The nanobody covers a largely helical surface near the C-terminal end of its target, where acidic, basic and hydrophobic side chains lie close together. The target is a group-specific protein from Lysinibacillus, possibly a single domain of it. All structures, and all verdicts on whether binding rises or falls, are computed rather than measured.

Target sequence: MLNIAIDEMKVEEIVREEAQKKVERAIIQHTLWDMNELSRQVCMSIPFIKDHFFYNEDFPKFKVGSKWLMPAQEAHDYVVKWLKRQSKQ

Starting nanobody: QVQLQESGGGSVQAGGSLRLSCVASGSIVSLLTMDWYRQAPGKQRELVAGIFSYGGTYYGDFVKGRFTISRDNAKNTVYLQMDSLKPEDTAVYYCAADRYGIYEPYTDYWGHGTQVTVSS

Predicted structure:
């Protein structure tokens, strides 16, 4: 019991540290999105996002346990550029 | 309006290196990306590399780690470091910029290009 709680607290601390690093690198980032928020913001279903660009190496995301978090401005900019590339083809 | 000016092109022997520069001026606050494209005679223009305003980078498949894009925000300048150059890299290299906005659905701004020639 205590080992499970301790492991979860360590994971949350690591997530917090990684999120701070990501924010510092992306000086314009002020908000994080989870997968549901990404879906709402870009007006695409989660299966569509996963099938088309989410797992691209260059898509800005990081994982915390079973949860994906995205820097909001970076994810927005990526999706806009991705859409522009699709319409040019 | 946005003006893009490339520099740093020239001739080099195979295996050599060049660094291209692109300076952006004008209404640059809303730029989404700055990109490098290239076009060899008789071929279609192709993406070489690009960089988002937030700093994320992407590369054309043929680059294979030989080229590196970077940016100096203070100078509004994007660089393309080209290493291990091959004769097939010979082309005119163009700087391009996309901006945000619903009024401009296509790549909006192009430089005049700079020639890169790689001799064997």
């Amino acid at each position: 019991m205590l080992n499970i709680a301790i492991d979860e607290m360590k994971v949350e601390e690591i997530v917090r540290e990684e999120a701070q690093k990501k924010v510092e690198r992306a000086i314009i980032q002020h908000t994080l999105w989870d997968m549901n928020e990404l879906s709402r913001q870009v007006c695409m279903s989660i299966p569509f996002i996963k099938d088309h660009f989410f797992y691209n190496e260059d898509f800005p995301k990081f994982k915390v346990g079973s949860k994906w978090l995205m820097p909001a401005q970076e994810a927005h900019d990526y999706v806009v550029k991705w859409l522009k590339r699709q319409s040019k083809q | 309006q946005v003006q893009l000016q490339e520099s740093g092109g020239g001739s080099v022997q195979a295996g050599g290196s060049l660094r291209l520069s692109c300076v952006a001026s004008g209404s640059i606050v809303s730029l989404l990306t700055m990109d490098w494209y290239r076009q060899a005679p008789g071929k279609q223009r192709e993406l070489v590399a690009g960089i988002f305003s937030y700093g994320g980078t992407y590369y054309g498949d043929f680059v294979k780690g030989r080229f590196t894009i970077s940016r100096d925000n203070a100078k509004n300048t994007v660089y393309l470091q080209m290493d291990s150059l091959k004769p097939e890299d010979t082309a005119v290299y163009y700087c391009a910029a996309d901006r945000y906005g619903i009024y401009e659905p296509y790549t909006d701004y192009w430089g005049h290009g700079t020639q890169v020639t790689v001799s064997s």

Numbering is sequential along each chain, with no antibody scheme, and edits always refer to the binder. At the outset, binder Thr33, Asp35 and Asp98 converge on target Lys81, while binder Leu32, Phe52 and Tyr54 cover the neighboring helix surface. Each variant is built on and compared with the baseline, the best design up to that point.

## Variant 1

L32I+Y58F+Y100R edits all three CDRs. Leu32 rests on target Asp77, Val80 and Lys81, Tyr58 grazes target Asp58, Lys81 and Arg85, and Tyr100 lies against target His76.

The combination is predicted to be beneficial and becomes the baseline. The binder shifts, with Ile32 against target Asp77, Phe58 against Lys81 and Arg85, and Arg100 lying along Gln73 and forming a salt bridge to Asp77. Binder Tyr54 gains a hydrogen bond to the backbone of target Asp58 and reaches Pro60, while binder Arg99 loses its backbone hydrogen bond to target Lys84. The new charge pair and closer aromatic packing plausibly help, but no edit can be credited alone.

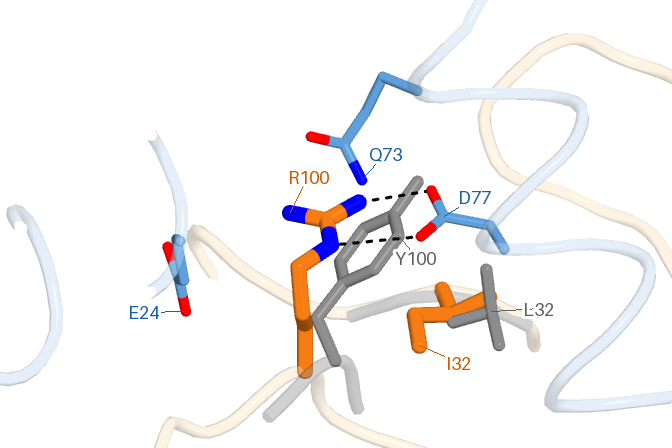
Y100R and L32I near target Glu24, Gln73 and Asp77, with the old binder laid onto the new pose (old side chains gray, new ones orange, target residues blue). Dashes in these pictures mark polar contacts in a single prediction; the text counts only contacts that most of the models share.

## Variant 2

In D35N+G56D+F58L+P105T, Asp35 starts out paired with target Lys81, Gln-sized or larger alternatives being untested at this point. Gly56 skirts target Asp58, Phe58 lies on Lys81 and Arg85, and Pro105 has no stable partner.

The variant comes out far behind in the prediction, and no reliable pose emerges. Neutralizing a partner of Lys81, placing an acid near target Asp58 and removing a ring could each contribute.

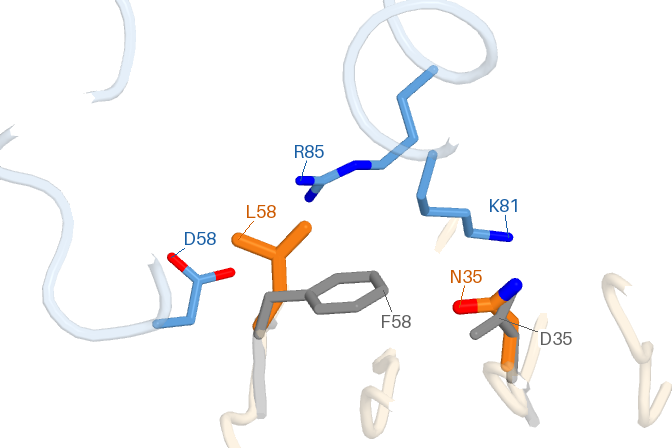
F58L and D35N, laid onto the baseline pose, near target Asp58, Lys81 and Arg85.

## Variant 3

D108E lengthens a CDR3 acid that forms salt bridges with target Lys84 and Lys88.

This edit is predicted to stabilize the complex and is carried forward. Glu108 retains the salt bridges and also packs against Lys84, although binder Ile102 leaves target Val23. The extra methylene probably lets the side chain lie along the lysine while still meeting its charge.

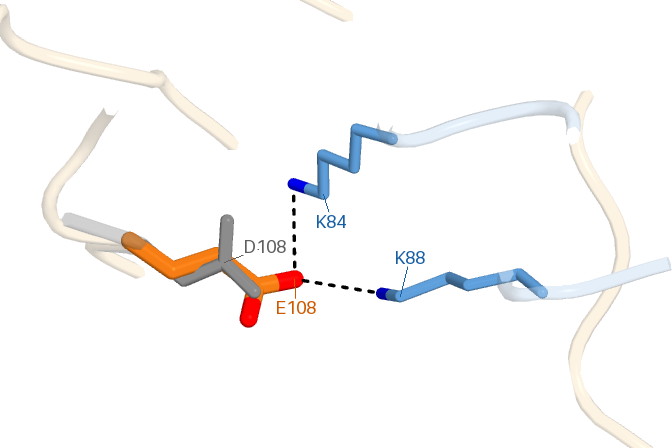
D108E beside target Lys84 and Lys88, with the old binder laid onto the new pose.

## Variant 4

S30G+M34I+T57K+P105L alters residues with little direct involvement. Ser30 and Met34 make no lasting target contact, Thr57 brushes target Asp58, and Pro105 now brushes target Val80.

The variant comes out ahead in the prediction, and all four edits enter the baseline. Leu105 packs against target Val80, whereas Gly30 and Ile34 stay clear of the target and Lys57 remains marginal. The hydrophobic contact is the most visible explanation, though effects on loop shape or electrostatics may share in the gain.

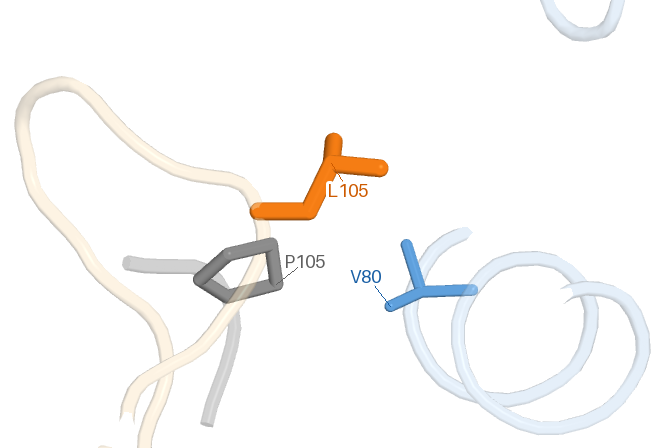
P105L next to target Val80.

## Variant 5

G56D+L105F+Y106H changes Gly56, at the edge of target Asp58, along with Leu105 on target Val80 and Tyr106 on Val80 and Lys84.

The predicted effect is strongly deleterious, and the binder cannot be placed with confidence. G56D recurs from variant 2, consistent with repulsion by target Asp58, but disturbed packing over Val80 is equally plausible.

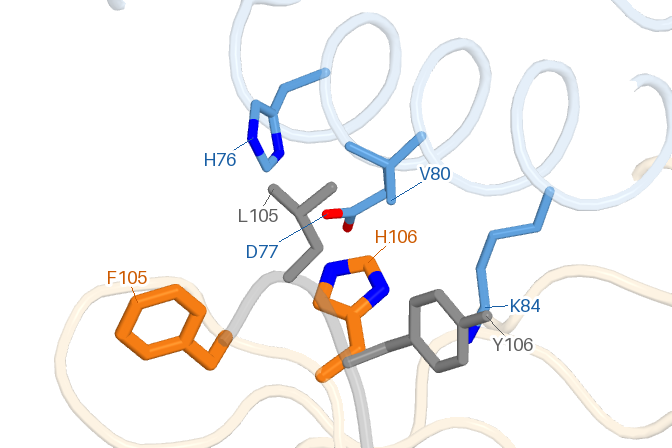
Y106H and L105F near target His76, Asp77, Val80 and Lys84.

## Variant 6

F52Q+Y54R+F58L+L105Y replaces the CDR2 aromatics and Leu105, which covers target Val80. Phe52 contacts target Tyr78 and Lys81, and Phe58 contacts Lys81 and Arg85. Tyr54 sits on target Pro60 and Glu74 and hydrogen-bonds to the Asp58 backbone.

These edits are predicted to destabilize the complex severely, leaving no dependable pose. Stripping the rings from CDR2 probably removes much of its packing surface.

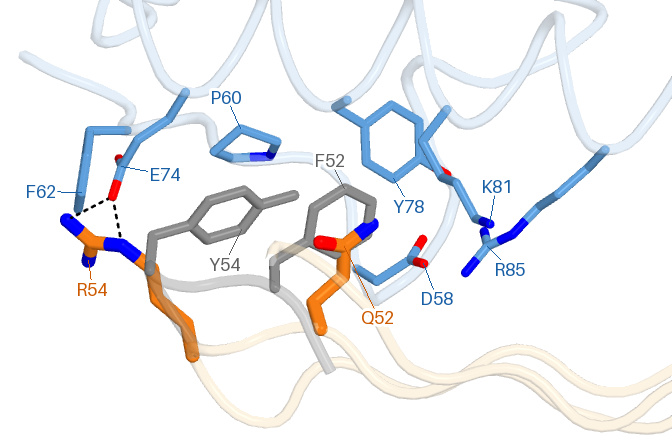
Y54R and F52Q among target Asp58, Pro60, Glu74, Tyr78, Lys81 and Arg85.

## Variant 7

F52K acts alone on the ring that lies against target Tyr78 and Lys81.

The prediction puts it far behind, with no trustworthy binding mode. Here the loss belongs to one position. Lysine likely fails to reproduce the flat hydrophobic contact with Tyr78, and it also brings a positive charge close to Lys81.

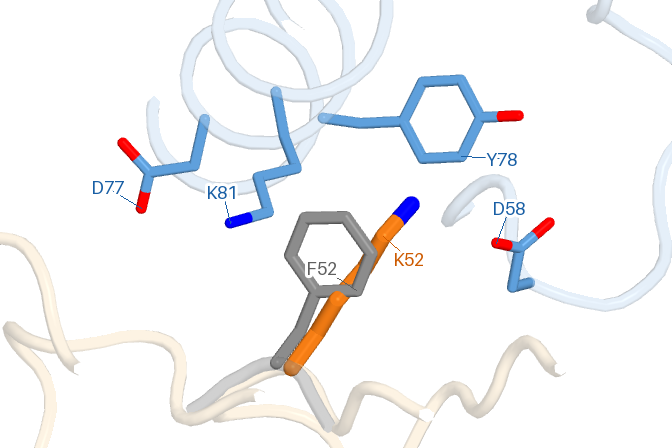
F52K, laid onto the baseline pose, near target Asp58, Asp77, Tyr78 and Lys81.

## Variant 8

Y54F+F58Y+L105M+Y106D removes the hydroxyl from Tyr54, which bonds to the target Asp58 backbone, and adds one to Phe58, which lies on Lys81 and Arg85. It also replaces Leu105, on target Val80, and Tyr106, on Val80 and Lys84.

The set is predicted to be highly deleterious. Phe54 stays on target Pro60 and Glu74 without the hydrogen bond, and Tyr58 retains only Arg85. Met105 and Asp106 disengage, and binder Glu108 loses its salt bridge to Lys84. Losses in both CDR2 and CDR3 probably add up.

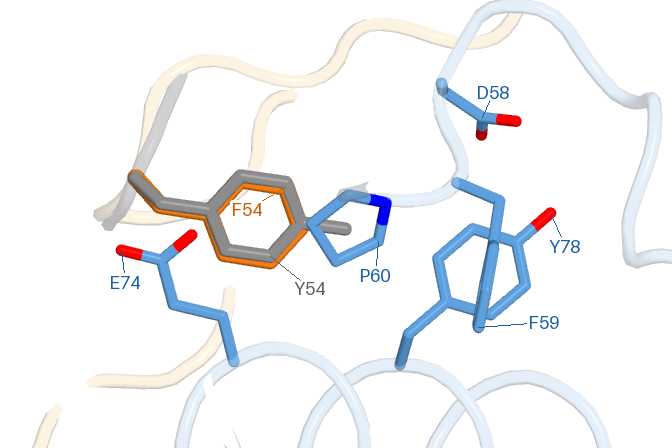
Y54F beside target Asp58, Phe59, Pro60, Glu74 and Tyr78.

## Variant 9

V29L+F52K+Y54P combines an edit at Val29, which has no regular target contact, with replacement of Phe52, on target Tyr78 and Lys81, and Tyr54, on Asp58, Pro60 and Glu74.

A large destabilization is predicted, and the pose is unresolved. F52K alone already has this effect, so little can be learned about the other edits.

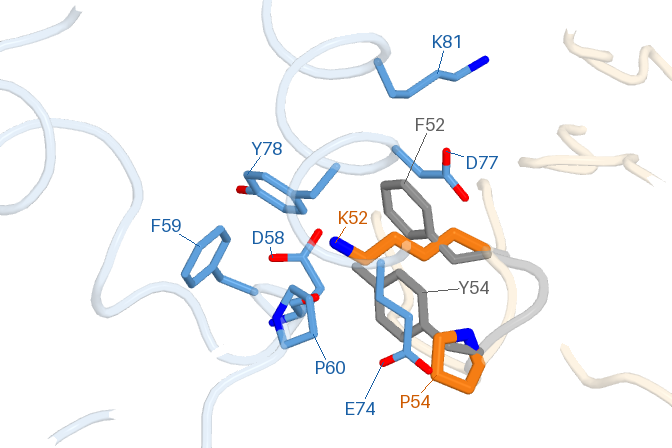
Y54P and F52K, laid onto the baseline pose, near target Asp58, Pro60, Glu74, Tyr78 and Lys81.

## Variant 10

D35E+R100Y+Y106F involves Asp35, paired with target Lys81; Arg100, against Gln73 and paired with Asp77; and Tyr106, over Val80 and Lys84.

The variant falls far behind in the prediction. Yet Glu35 keeps the salt bridge, Phe106 keeps its packing, and Tyr100 hydrogen-bonds to target His76 and Asp77 while reaching Val80. The charge pair with Asp77 is gone, however, and binder Phe58 lifts off Lys81 and Arg85. These losses may outweigh the new contacts, though they do not clearly explain so large a drop.

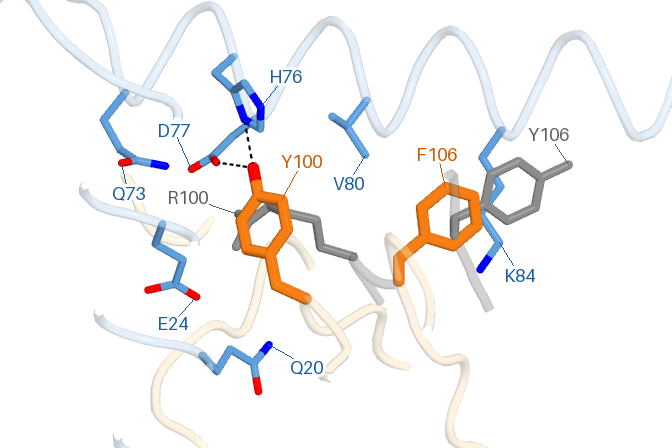
R100Y and Y106F near target Gln73, His76, Asp77, Val80 and Lys84.

## Variant 11

T33Q+F52L+F58D changes residues surrounding target Lys81. Thr33 hydrogen-bonds to it, while Phe52 and Phe58 flank it and extend to target Tyr78 and Arg85, respectively.

The result is strongly deleterious in the prediction, with no credible pose. An acid at binder position 58 might seem suited to these basic neighbors, but it does not rescue this combination, which probably dismantles the close fit around Lys81.

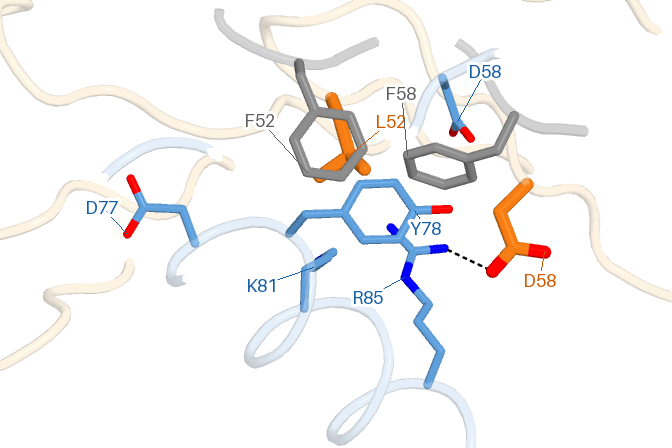
F52L and F58D near target Asp58, Asp77, Tyr78, Lys81 and Arg85.

## Variant 12

I32E+D35S+R99Y+E108D edits Ile32, now on target Asp77 and Val80, and Arg99, which only grazes Gln20. Asp35 and Glu108 pair with target Lys81 and Lys84, respectively.

The complex is predicted to be greatly destabilized, and its geometry is uncertain. Glu32 would bring like charge toward Asp77, Ser35 cannot form a salt bridge, and Asp108 reverses an earlier gain.

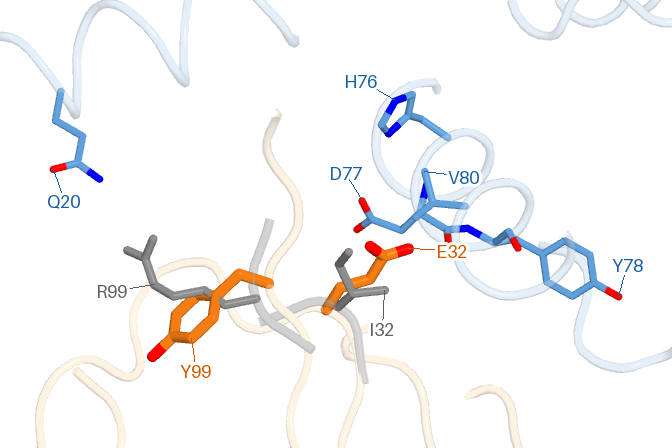
I32E and R99Y, laid onto the baseline pose, near target Gln20, His76, Asp77 and Val80.

## Variant 13

Y54R+F58D+R99H replaces Tyr54, on target Asp58, Pro60 and Glu74; Phe58, on Lys81 and Arg85; and Arg99, at the fringe of Gln20.

This variant also comes out far behind in the prediction and lacks a convincing pose. Arg54 and binder Asp58 nominally complement nearby target charges, which suggests that ring packing matters more here than charge matching.

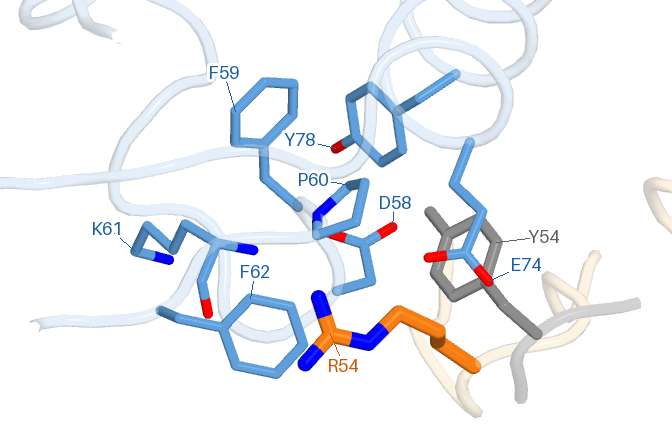
Y54R near target Asp58, Pro60, Lys61, Phe62, Glu74 and Tyr78.

## Variant 14

E104G removes a CDR3 side chain that has no consistent target contact in the baseline.

The edit is predicted to be deleterious. Gly104 makes no contact either, but the neighboring Leu105 loses its hold on target Val80. Glycine may loosen the loop that presents the leucine.

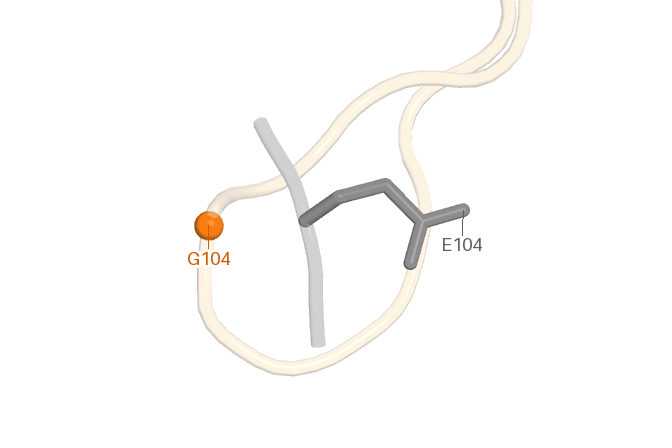
E104G, with the old binder laid onto the new pose and no target residue close enough to be drawn.

## Variant 15

D98S+R99G+R100P rewrites a charged stretch of CDR3. Asp98 forms salt bridges with target Lys81 and Lys84, Arg99 brushes Gln20, and Arg100 engages Gln73 and Asp77.

The prediction indicates a major destabilization. The binder shifts, Ser98 offers only a hydrogen bond to Lys81, and Gly99 and Pro100 make no steady contact. Binder Phe58 also leaves Lys81, and Glu108 unpairs from Lys84. Lost charge pairing, perhaps with an altered loop backbone, is the likely cause.

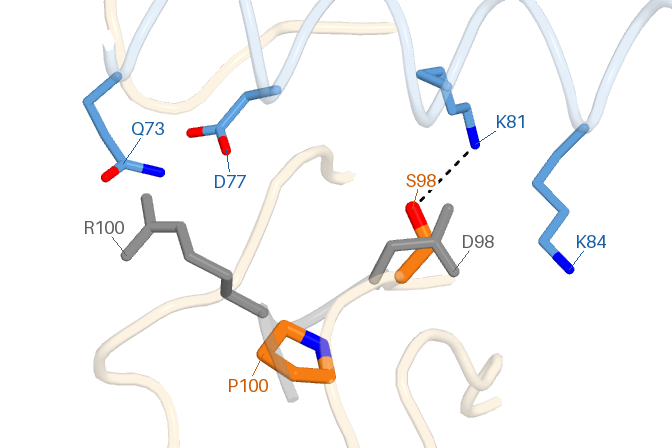
R100P and D98S near target Gln73, Asp77, Lys81 and Lys84.

## Variant 16

I32F+F52L+D98Q enlarges Ile32, on target Asp77 and Val80, trims Phe52, on Tyr78 and Lys81, and neutralizes Asp98, the partner of Lys81 and Lys84.

Together they are predicted to be very deleterious, and no pose is well defined. Crowding, lost ring contact and lost charge are all possible causes.

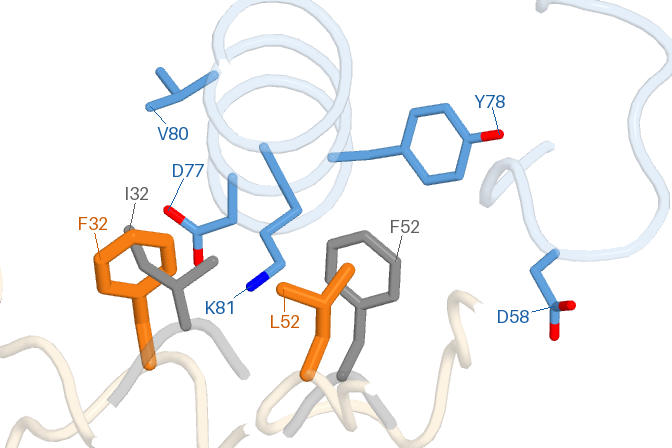
F52L and I32F near target Asp58, Asp77, Tyr78, Val80 and Lys81.

## Variant 17

V29T+F52I+Y54K+Y106W changes Val29, which stays off the target, and three aromatics. Phe52 meets target Tyr78 and Lys81, Tyr54 meets Asp58, Pro60 and Glu74, and Tyr106 meets Val80 and Lys84.

It comes out far behind in the prediction, without a reliable placement. The missing CDR2 rings could account for this, so tryptophan at position 106 cannot be judged separately.

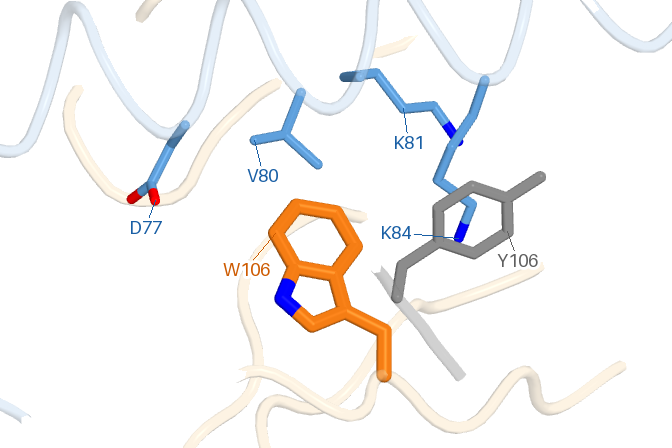
Y106W near target Asp77, Val80, Lys81 and Lys84.

## Overall best design

Variant 4 is the best design, carrying S30G+L32I+M34I+T57K+Y58F+Y100R+P105L+D108E relative to the start. It is predicted to be far ahead of the starting nanobody, with moderate confidence in the modelled interface.

Final sequence: QVQLQESGGGSVQAGGSLRLSCVASGSIVGLITIDWYRQAPGKQRELVAGIFSYGGKFYGDFVKGRFTISRDNAKNTVYLQMDSLKPEDTAVYYCAADRRGIYELYTEYWGHGTQVTVSS

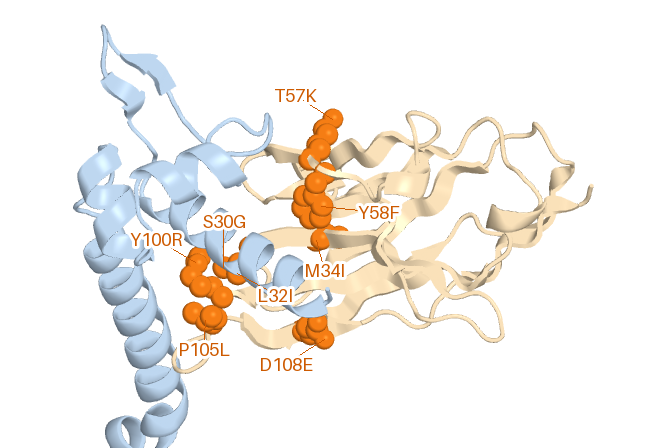
The final complex, with the target pale blue, the binder pale orange and side chains that differ from the start as orange spheres.

## What the predictions favor

The predictions favor a binder that surrounds target Lys81, with acids at positions 35 and 98, a hydrogen bond from Thr33, and the rings of Phe52 and Phe58 along its side chain. Phe52 also covers target Tyr78, and tyrosine at position 54 supplies both packing on Pro60 and a hydrogen bond to the Asp58 backbone. In CDR3, arginine at position 100 complements target Asp77, and glutamate outperforms aspartate at position 108 beside Lys84. Binder Ile32, Leu105 and Tyr106 provide hydrophobic cover for target Val80.

The clearest things to avoid are lysine at position 52 and glycine at position 104, each unfavorable in isolation. On evidence from combined edits only, the predictions also disfavor replacing the CDR2 rings with aliphatic or charged side chains, neutralizing the acids around Lys81, and placing acids at positions 32 or 56, near the target's own aspartates.